# Mutating a minibinder against an MD-2-related protein

The target is an MD-2-related lipid-recognition domain-containing protein from Opisthorchiidae, a family of parasitic flukes.

Target sequence, possibly one domain of the protein: MITPVHRSLLLIATAFLYADAVDVQYTDCGSTIPVGEVTVEPCPSLPCELPRGGKTKFGIQFQPDQDAGYLGQVEARTVVWGMAVPISLDSTQICGHVHPKCPLKPGQWYTYSRTIHINKSYSRMTVPLQWLLMDSNGNLMVCVEIQVEIV

The binder has 65 residues and three helices, and starts as: DLDFRFFQFYPFFPNEYFKELGEELLELKNRFIAQNGRFDEEDRRRFKRAYERFYREYRRRRFRQ

Backbone model:
């Protein structure tokens, strides 16, 4: 039998186990289809801290409104002095990085996920980070912007 | 820390293909430092044009099939 005081301690421990992935507020920068939650893992505090030399996993929920097939592409970029600075991804394909698997069908919800390695040579700064998902014709489907702190 | 440090060219020039474009950007970065983190209007226009050319070529290479 655990007293009310012991229950409070257990709740605190459980909360720490769930604090590593955070739904983040984002600015829509040109999406043409519905966008769901955007997640960042780990994100111990807001704005999310992206450790240099480390890994950060991003998740983006989206719902295609047309048959987008297999050929959709993605760009990740920061914005510095109002100019886009691309982050190198080893693959620009949406397929292979979504759940459920491609092909992308209209009306279904998908989660695009990628882990980014933050180069140790980056400056410590707070920057907007944008994720763009494009269809096979290069037309924008999703654009989300989040503030991140490179640490 | 200055925003231009983000242009240390590792993300832009992982490949020998972009070296010539990077030299103009490097020259402008060095002028920026020499002028205490300031660009005059001409330097801003030069930097913007050089970077936009690089970014168009980067996107063309990464996304055009």
């Amino acid at each position: 039998m655990i007293t009310p005081v012991h229950r409070s301690l257990l709740l605190i421990a459980t909360a720490f186990l769930y604090a590593d992935a955070v739904d983040v507020q984002y600015t829509d920068c040109g999406s043409t289809i519905p966008v769901g939650e955007v997640t960042v893992e780990p994100c111990p505090s807001l704005p999310c801290e992206l450790p240099r030399g480390g890994k950060t996993k991003f998740g983006i929920q989206f719902q295609p409104d047309q048959d987008a097939g297999y050929l959709g592409q993605v760009e990740a970029r920061t914005v510095v002095w109002g100019m886009a600075v691309p982050i190198s991804l080893d693959s620009t394909q949406i397929c292979g990085h979504v759940h459920p698997k491609c092909p992308l069908k209209p009306g279904q919800w998908y989660t695009y996920s990628r882990t980014i390695h933050i180069n140790k040579s980056y400056s410590r700064m707070t920057v907007p980070l944008q994720w763009l998902l494009m269809d096979s014709n290069g037309n924008l489907m999703v654009c989300v912007e989040i503030q991140v702190e490179i640490v | 820390d200055l925003d231009f440090r983000f242009f240390q060219f590792y993300p832009f020039f992982p490949n020998e293909y972009f070296k010539e474009l990077g030299e103009e950007l490097l020259e402008l970065k060095n002028r920026f430092i020499a002028q205490n983190g300031r660009f005059d209007e001409e330097d801003r226009r030069r930097f913007k044009r050089a970077y936009e050319r690089f970014y168009r070529e980067y996107r063309r290479r990464r996304f055009r099939q």

The site spans target strands and loops, with a hydrophobic stretch from Val80 to Pro86 and the charged Glu75 and Arg77 nearby. All structures and binding changes here are computed, not measured. Each trial is compared with the parent, the best design up to that point.

## Trial 1

Is the Q8R, A50L variant predicted to weaken or strengthen the binder's association with the target?

Result: Weakens it. Neither the binder's Gln8 (helix 1) nor its Ala50 (helix 3) touches the target steadily, so lost contacts do not explain this. With the added charge and bulk, the variant cannot be placed reliably, and both mutations are dropped.

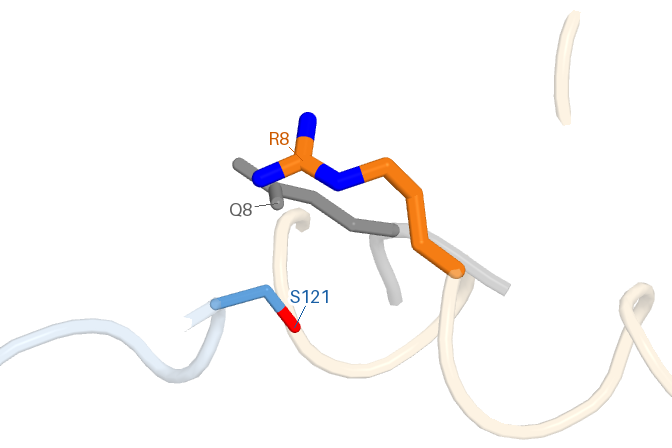
Q8R near target Ser121, overlaid on the parent's pose, with the old side chain gray, the new one orange and target residues blue. Here and below, any dashes link polar atoms that lie close in one sampled model; a bond that most other predictions lack is treated as absent in the text.

## Trial 2

What's the likely effect of K48R with Y51Q, both in helix 3?

Result: Likely a loss in binding. The binder's Lys48 only grazes target Met83, but its Tyr51 rests against Met83 and Ala84 and hydrogen-bonds to the Ala84 backbone. The variant's pose is uncertain. Losing the ring seems costlier than exchanging positive side chains, though the pair cannot be separated here. The parent stays.

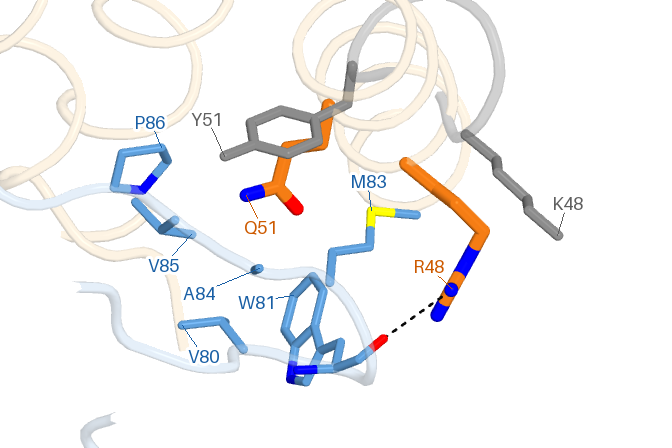
Y51Q and K48R with target Val80, Trp81 and Met83 to Pro86.

## Trial 3

Sort Q8E, P11M and R62Q together into one of three predicted bins: stronger binder, weaker binder, or no change.

Result: Weaker binder. The binder's Gln8 and loop residue Pro11 have no steady contacts, while Arg62 in helix 3 hydrogen-bonds to the backbone of target Leu89. No dependable pose emerges. The new charge, a looser loop or the shorter side chain at 62 could each contribute, and none is kept.

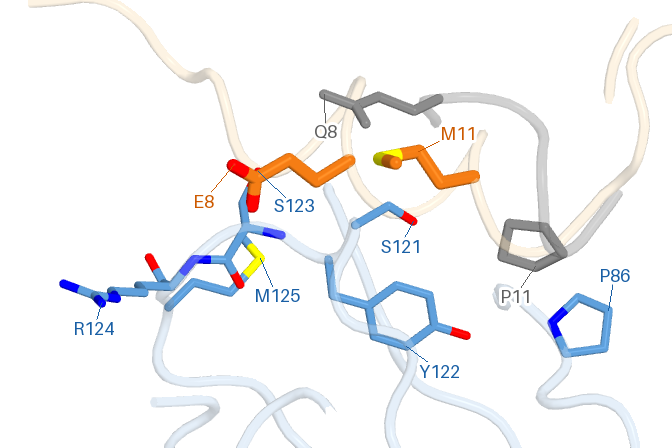
Q8E and P11M overlaid on the parent's pose, near target Pro86 and Ser121 to Met125.

## Trial 4

Should R59N with F63W be expected to weaken or strengthen the association?

Result: Weakens it. The binder's Arg59, in helix 3, forms a salt bridge with target Glu75, though it lies near the like-charged Arg77. Just past the helix, Phe63 nestles among target Gln73, Val74, Glu75, Thr92 and Met134. Asparagine lacks the charge and tryptophan may be too large, but the variant's placement is too doubtful to tell which matters. Both are discarded.

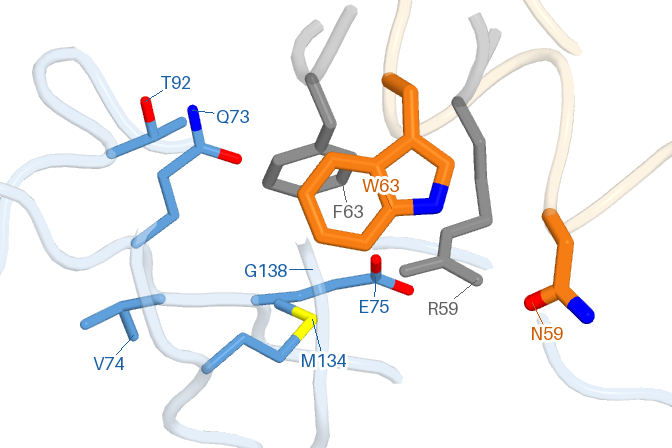
F63W and R59N with target Gln73, Val74, Glu75, Thr92, Met134 and Gly138.

## Trial 5

What's the likely effect of R5F in helix 1 with F12Y in the following loop?

Result: Likely a gain in binding. Where the binder's Arg5 had no steady partner, Phe5 meets target Val80, Ser123 and Met125, a largely nonpolar surface that suits a ring. Tyr12 trades phenylalanine's contact with target Val85 for a hydrogen bond to Asn119. The pose shifts, bringing binder Arg62 against target Thr92 and taking binder Asp3 off Trp81. Either mutation may help, and both enter the parent.

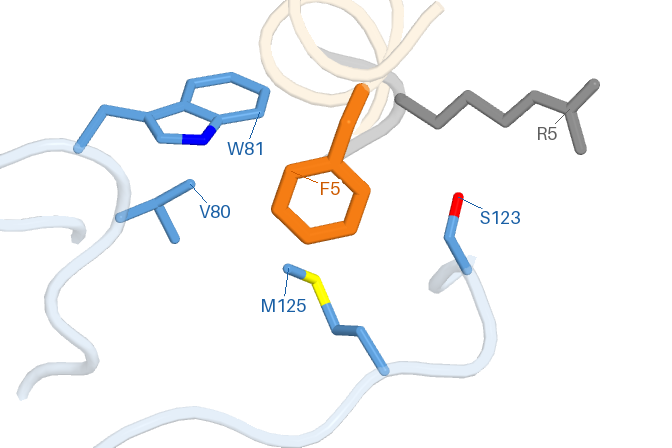
R5F with target Val80, Trp81, Ser123 and Met125.

## Trial 6

Which predicted bin fits Y12R with Y55H: stronger binder, weaker binder, or no change?

Result: Much weaker binder. The binder's Tyr12 bonds to target Asn119, while Tyr55 in helix 3 hydrogen-bonds to target Glu75 and Arg77 and covers Ala84 and Pro86. The smaller histidine probably cannot span both the charged and nonpolar patches, though Y12R may share the blame. The variant finds no reliable position and is set aside.

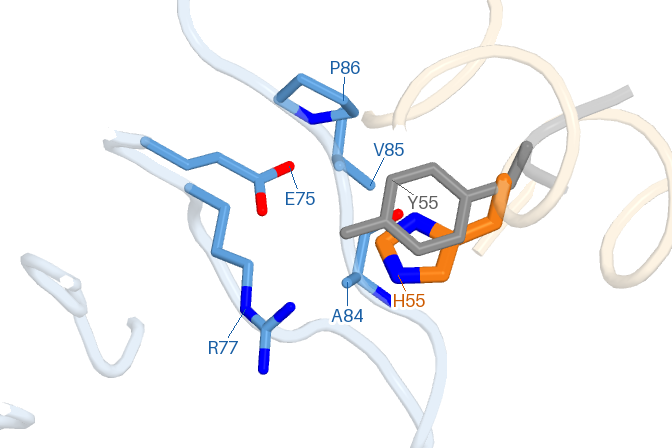
Y55H overlaid on the parent's pose, with target Glu75, Arg77 and Ala84 to Pro86.

## Trial 7

In the prediction, does F6N with R59N weaken or strengthen the association?

Result: Weakens it greatly. The binder's Phe6, in helix 1, now lies against target Trp81, Met83 and Val85, an oily surface ill suited to a small amide. R59N again removes the charge that pairs with target Glu75. The pose is unresolved, either loss could be responsible, and the parent stands.

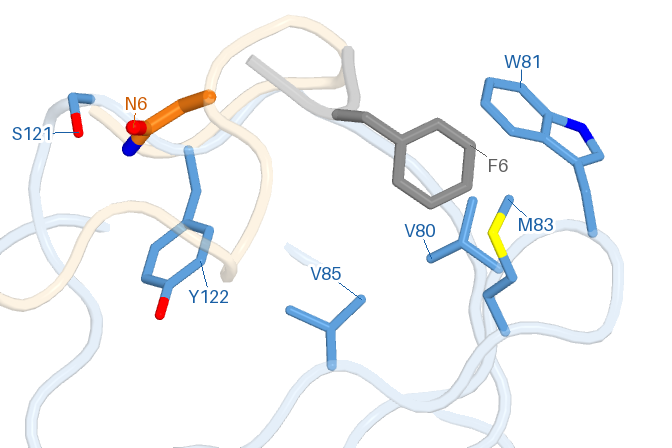
F6N overlaid on the parent's pose, with target Val80, Trp81, Met83, Val85, Ser121 and Tyr122.

## Trial 8

What's the likely effect of R62T, at the end of helix 3?

Result: Likely a gain in binding. The binder's Arg62 bonded to the backbone of target Leu89 and leaned on Thr92, whereas threonine only brushes Gln73 and Thr92. However, the pose shifts: binder Phe4 reaches target Val80, Gln8 reaches Val85, and the Arg64 backbone hydrogen-bonds to Gln73. The compact side chain may allow a better overall fit. R62T carries forward.

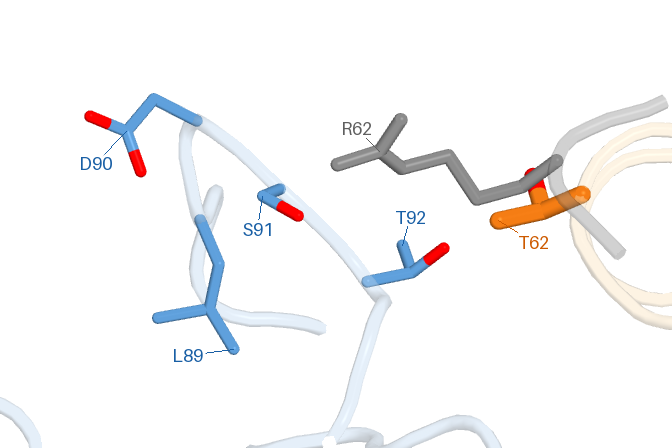
R62T with target Leu89, Asp90, Ser91 and Thr92.

## Trial 9

Sort R44M with K48R, both in helix 3, by predicted effect: stronger binder, weaker binder, or no change.

Result: Stronger binder. The binder's Arg44 had no lasting contact, but Met44 lays its flexible, nonpolar chain on target Trp81. Arg48, with more reach than lysine, hydrogen-bonds to the Trp81 backbone and presses against Met83. Together these plausibly outweigh binder Gln8 leaving target Val85. Both are kept, which also points to Y51Q as the problem in trial 2.

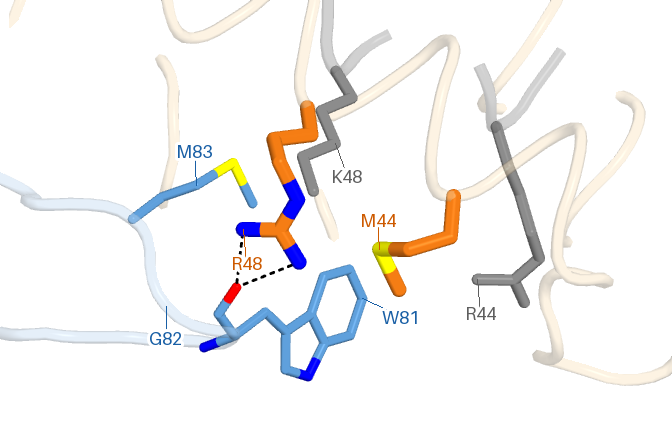
K48R and R44M with target Trp81, Gly82 and Met83.

## Trial 10

Is Y17F in helix 2 with A50L in helix 3 predicted to weaken or strengthen the association?

Result: Strengthens it. Neither binder position holds a contact with the target before or after, so the interface offers no explanation. More hydrophobic side chains might steady the binder's own fold. Both join the parent. A50L's presence here casts suspicion on Q8R in trial 1, although the parents differ.

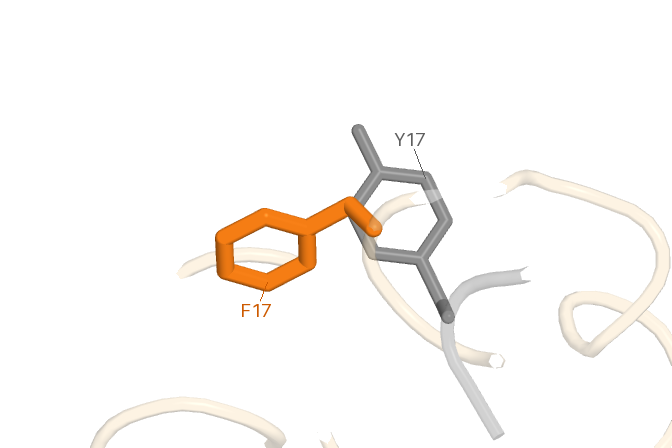
Y17F, with no target residue close enough to be drawn.

## Trial 11

What's the likely effect of G22A with Y51Q?

Result: Likely a large loss in binding. The binder's Gly22, in helix 2, makes no steady target contact, and alanine usually suits helices. Suspicion falls on removing the Tyr51 ring from target Met83 and Ala84. The variant has no trustworthy pose and is not kept.

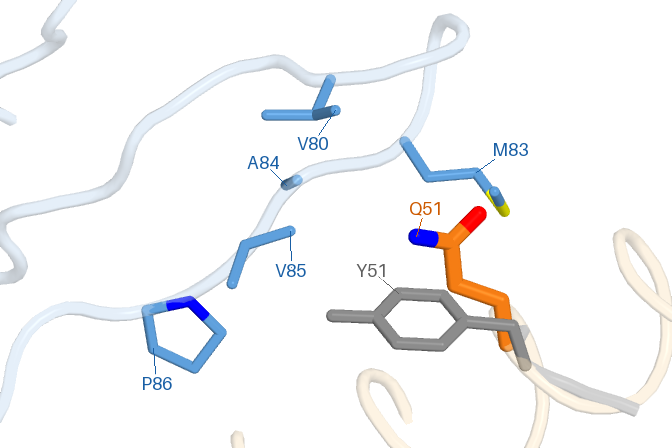
Y51Q overlaid on the parent's pose, with target Val80 and Met83 to Pro86.

## Trial 12

Where does the prediction put L26E with Y51Q: stronger binder, weaker binder, or no change?

Result: Much weaker binder. Binder position 26, in helix 2, stays off the target either way. Gln51 still touches target Met83 but loses both the packing and the backbone hydrogen bond at Ala84. Binder Phe4 and Gln8 leave target Val85 and Pro86 for Ser123 and Tyr122, and Thr62 loses its backbone bond to Gln73. A new contact between binder Phe54 and target Pro86 apparently cannot compensate. The parent stays.

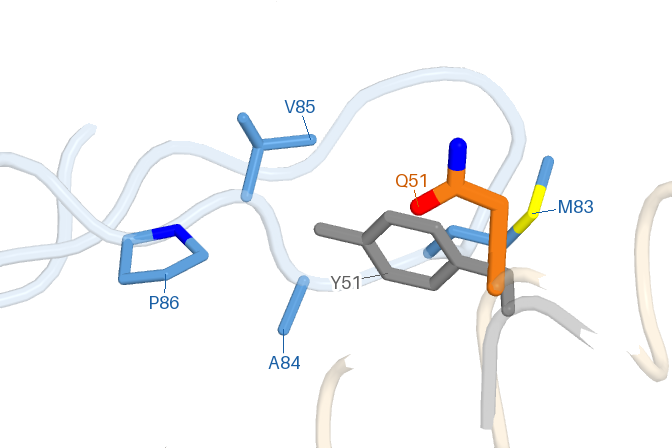
Y51Q with target Met83, Ala84, Val85 and Pro86.

## Trial 13

Is Y51Q alone expected to weaken or strengthen the association?

Result: Weakens it greatly. The variant cannot be positioned with confidence, and this mutation alone accounts for the predicted loss. Glutamine can form hydrogen bonds, but probably lacks the reach and flat surface with which the binder's Tyr51 engages target Met83 and Ala84. Tyrosine is retained.

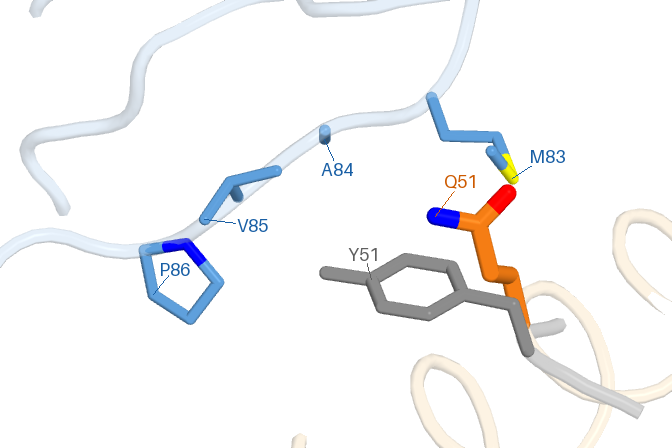
Y51Q overlaid on the parent's pose, beside target Met83 to Pro86.

## Trial 14

What's the likely effect of Q8P with Y51Q?

Result: Likely a large loss in binding. The binder's Gln8 now touches target Pro86 and Ser88, but the variant's pose is too uncertain to show what proline does there. Since Y51Q alone causes a large predicted loss, this says little about Q8P. The parent is unchanged.

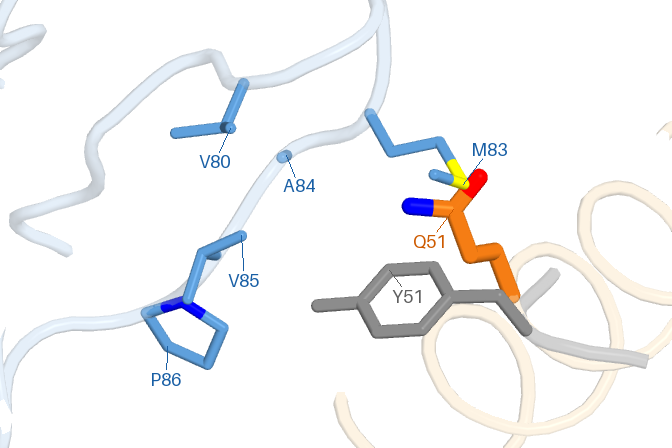
Y51Q overlaid on the parent's pose, near target Val80 and Met83 to Pro86.

## Trial 15

Sort D1S, Q8P and F13L together by predicted effect: stronger binder, weaker binder, or no change.

Result: Stronger binder. In helix 1, the binder's Pro8 keeps glutamine's contact with target Pro86 and gives up Ser88. Loop positions 1 and 13 have no steady target contacts in either design. Proline's nonpolar ring may suit Pro86 or stiffen the local backbone, but the contacts do not clearly explain the gain or single out a mutation. All three carry forward.

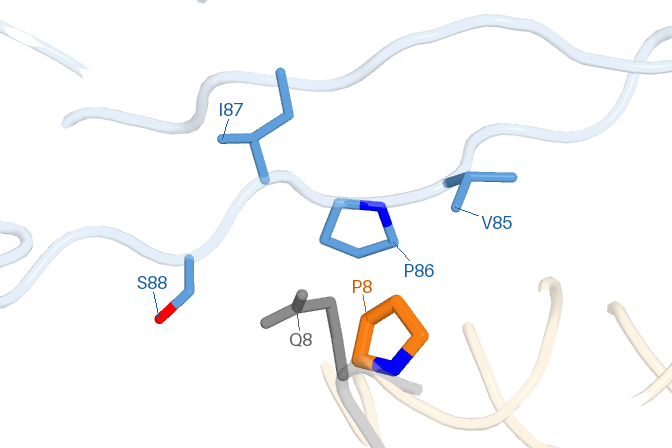
Q8P with target Val85, Pro86, Ile87 and Ser88.

## Trial 16

On this parent, is Y51Q predicted to weaken or strengthen the association?

Result: Weakens it greatly. The binder's Gln51 keeps target Met83 but lets go of Ala84 and its backbone. Binder Phe54 gains target Pro86 and Tyr55 leans on Glu75, while Phe5 loses Met83 and Val85 and Pro8 loses Pro86. Tyr51, which stays, thus seems to help seat helix 1 as well.

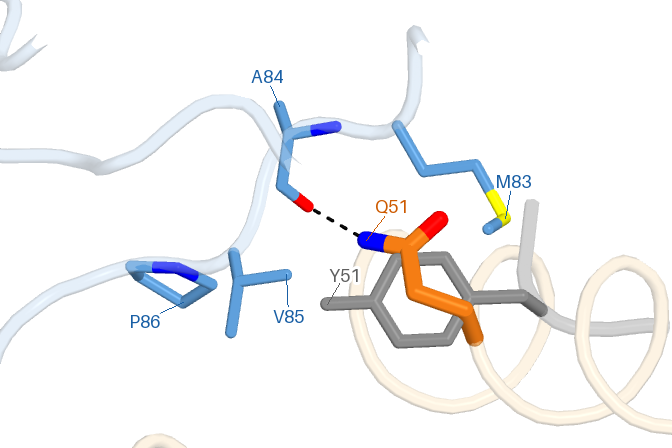
Y51Q beside target Met83, Ala84, Val85 and Pro86.

## Trial 17

What's the likely effect of P8E, F63L and R64K together?

Result: Likely a large loss in binding. Glutamate puts a charge where the binder's Pro8 meets target Pro86. In the binder's tail, leucine offers less surface than Phe63 to the patch around target Val74 and Met134. Lysine may not reproduce Arg64's packing and hydrogen bond to the backbone of target Leu71. With no credible pose, the causes cannot be separated, and all three are dropped.

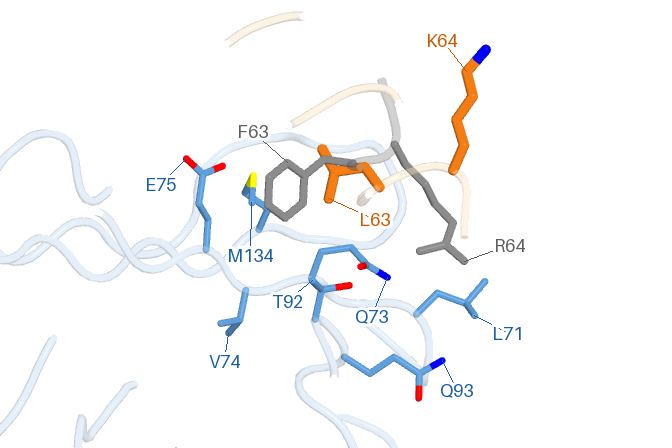
F63L and R64K with target Leu71, Gln73 to Glu75, Thr92, Gln93 and Met134.

## Trial 18

Which predicted bin fits K19E with Y51Q: stronger binder, weaker binder, or no change?

Result: Much weaker binder. K19E reverses a charge in binder helix 2 at a position with no steady target contact. The variant's placement is unreliable, and losing Tyr51's hold on target Met83 and Ala84 is probably explanation enough. Neither mutation is kept.

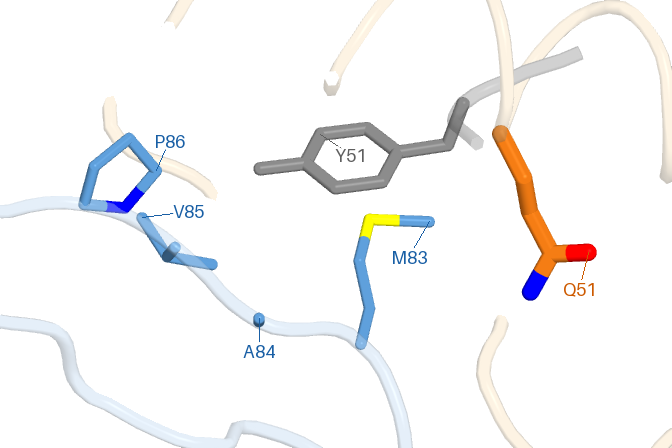
Y51Q with target residues Met83 to Pro86.

## What this target wants

The best design comes from trial 15 and carries D1S, R5F, Q8P, F12Y, F13L, Y17F, R44M, K48R, A50L and R62T. It is predicted to bind far better than the start, with a confidently modelled interface.

Final sequence: SLDFFFFPFYPYLPNEFFKELGEELLELKNRFIAQNGRFDEEDMRRFRRLYERFYREYRRRTFRQ

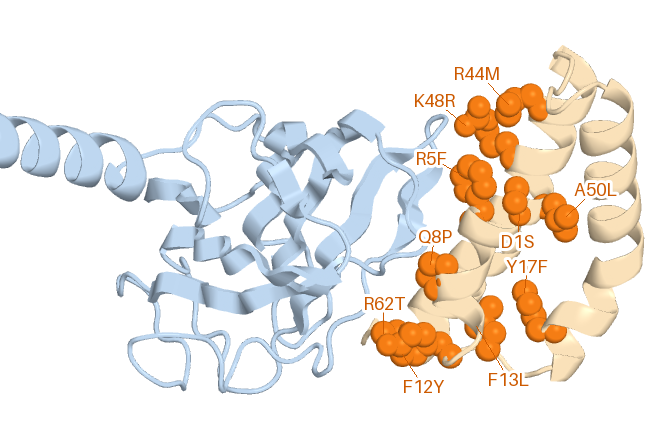
The final complex, with the target pale blue, the binder pale orange and side chains that differ from the start as orange spheres.

The predictions favor hydrophobic cover over the target's Val80 to Pro86 stretch. The binder's Leu2, Phe5, Phe32, Phe39, Met44 and Phe47 surround target Trp81, Phe4 meets Val80 and Tyr122, and Pro8, Phe9 and Tyr58 meet Pro86.

They also favor side chains that both pack and hydrogen-bond. The best evidence is for binder Tyr51 at target Met83 and Ala84. Binder Arg48 at the target's Trp81 backbone and Tyr55 at its Glu75 and Arg77 fit the same pattern. Further along, the favored design pairs Arg59 with target Glu75, has a compact threonine at 62, sets Phe63 by target Val74 and Met134, and brings Arg64 to target Leu71.

The clearest thing to avoid is glutamine at binder position 51. The predictions also disfavor variants with a charge at 8, asparagine at 6 or 59, histidine at 55 or a replacement for Phe63, although those mutations appear only in combinations.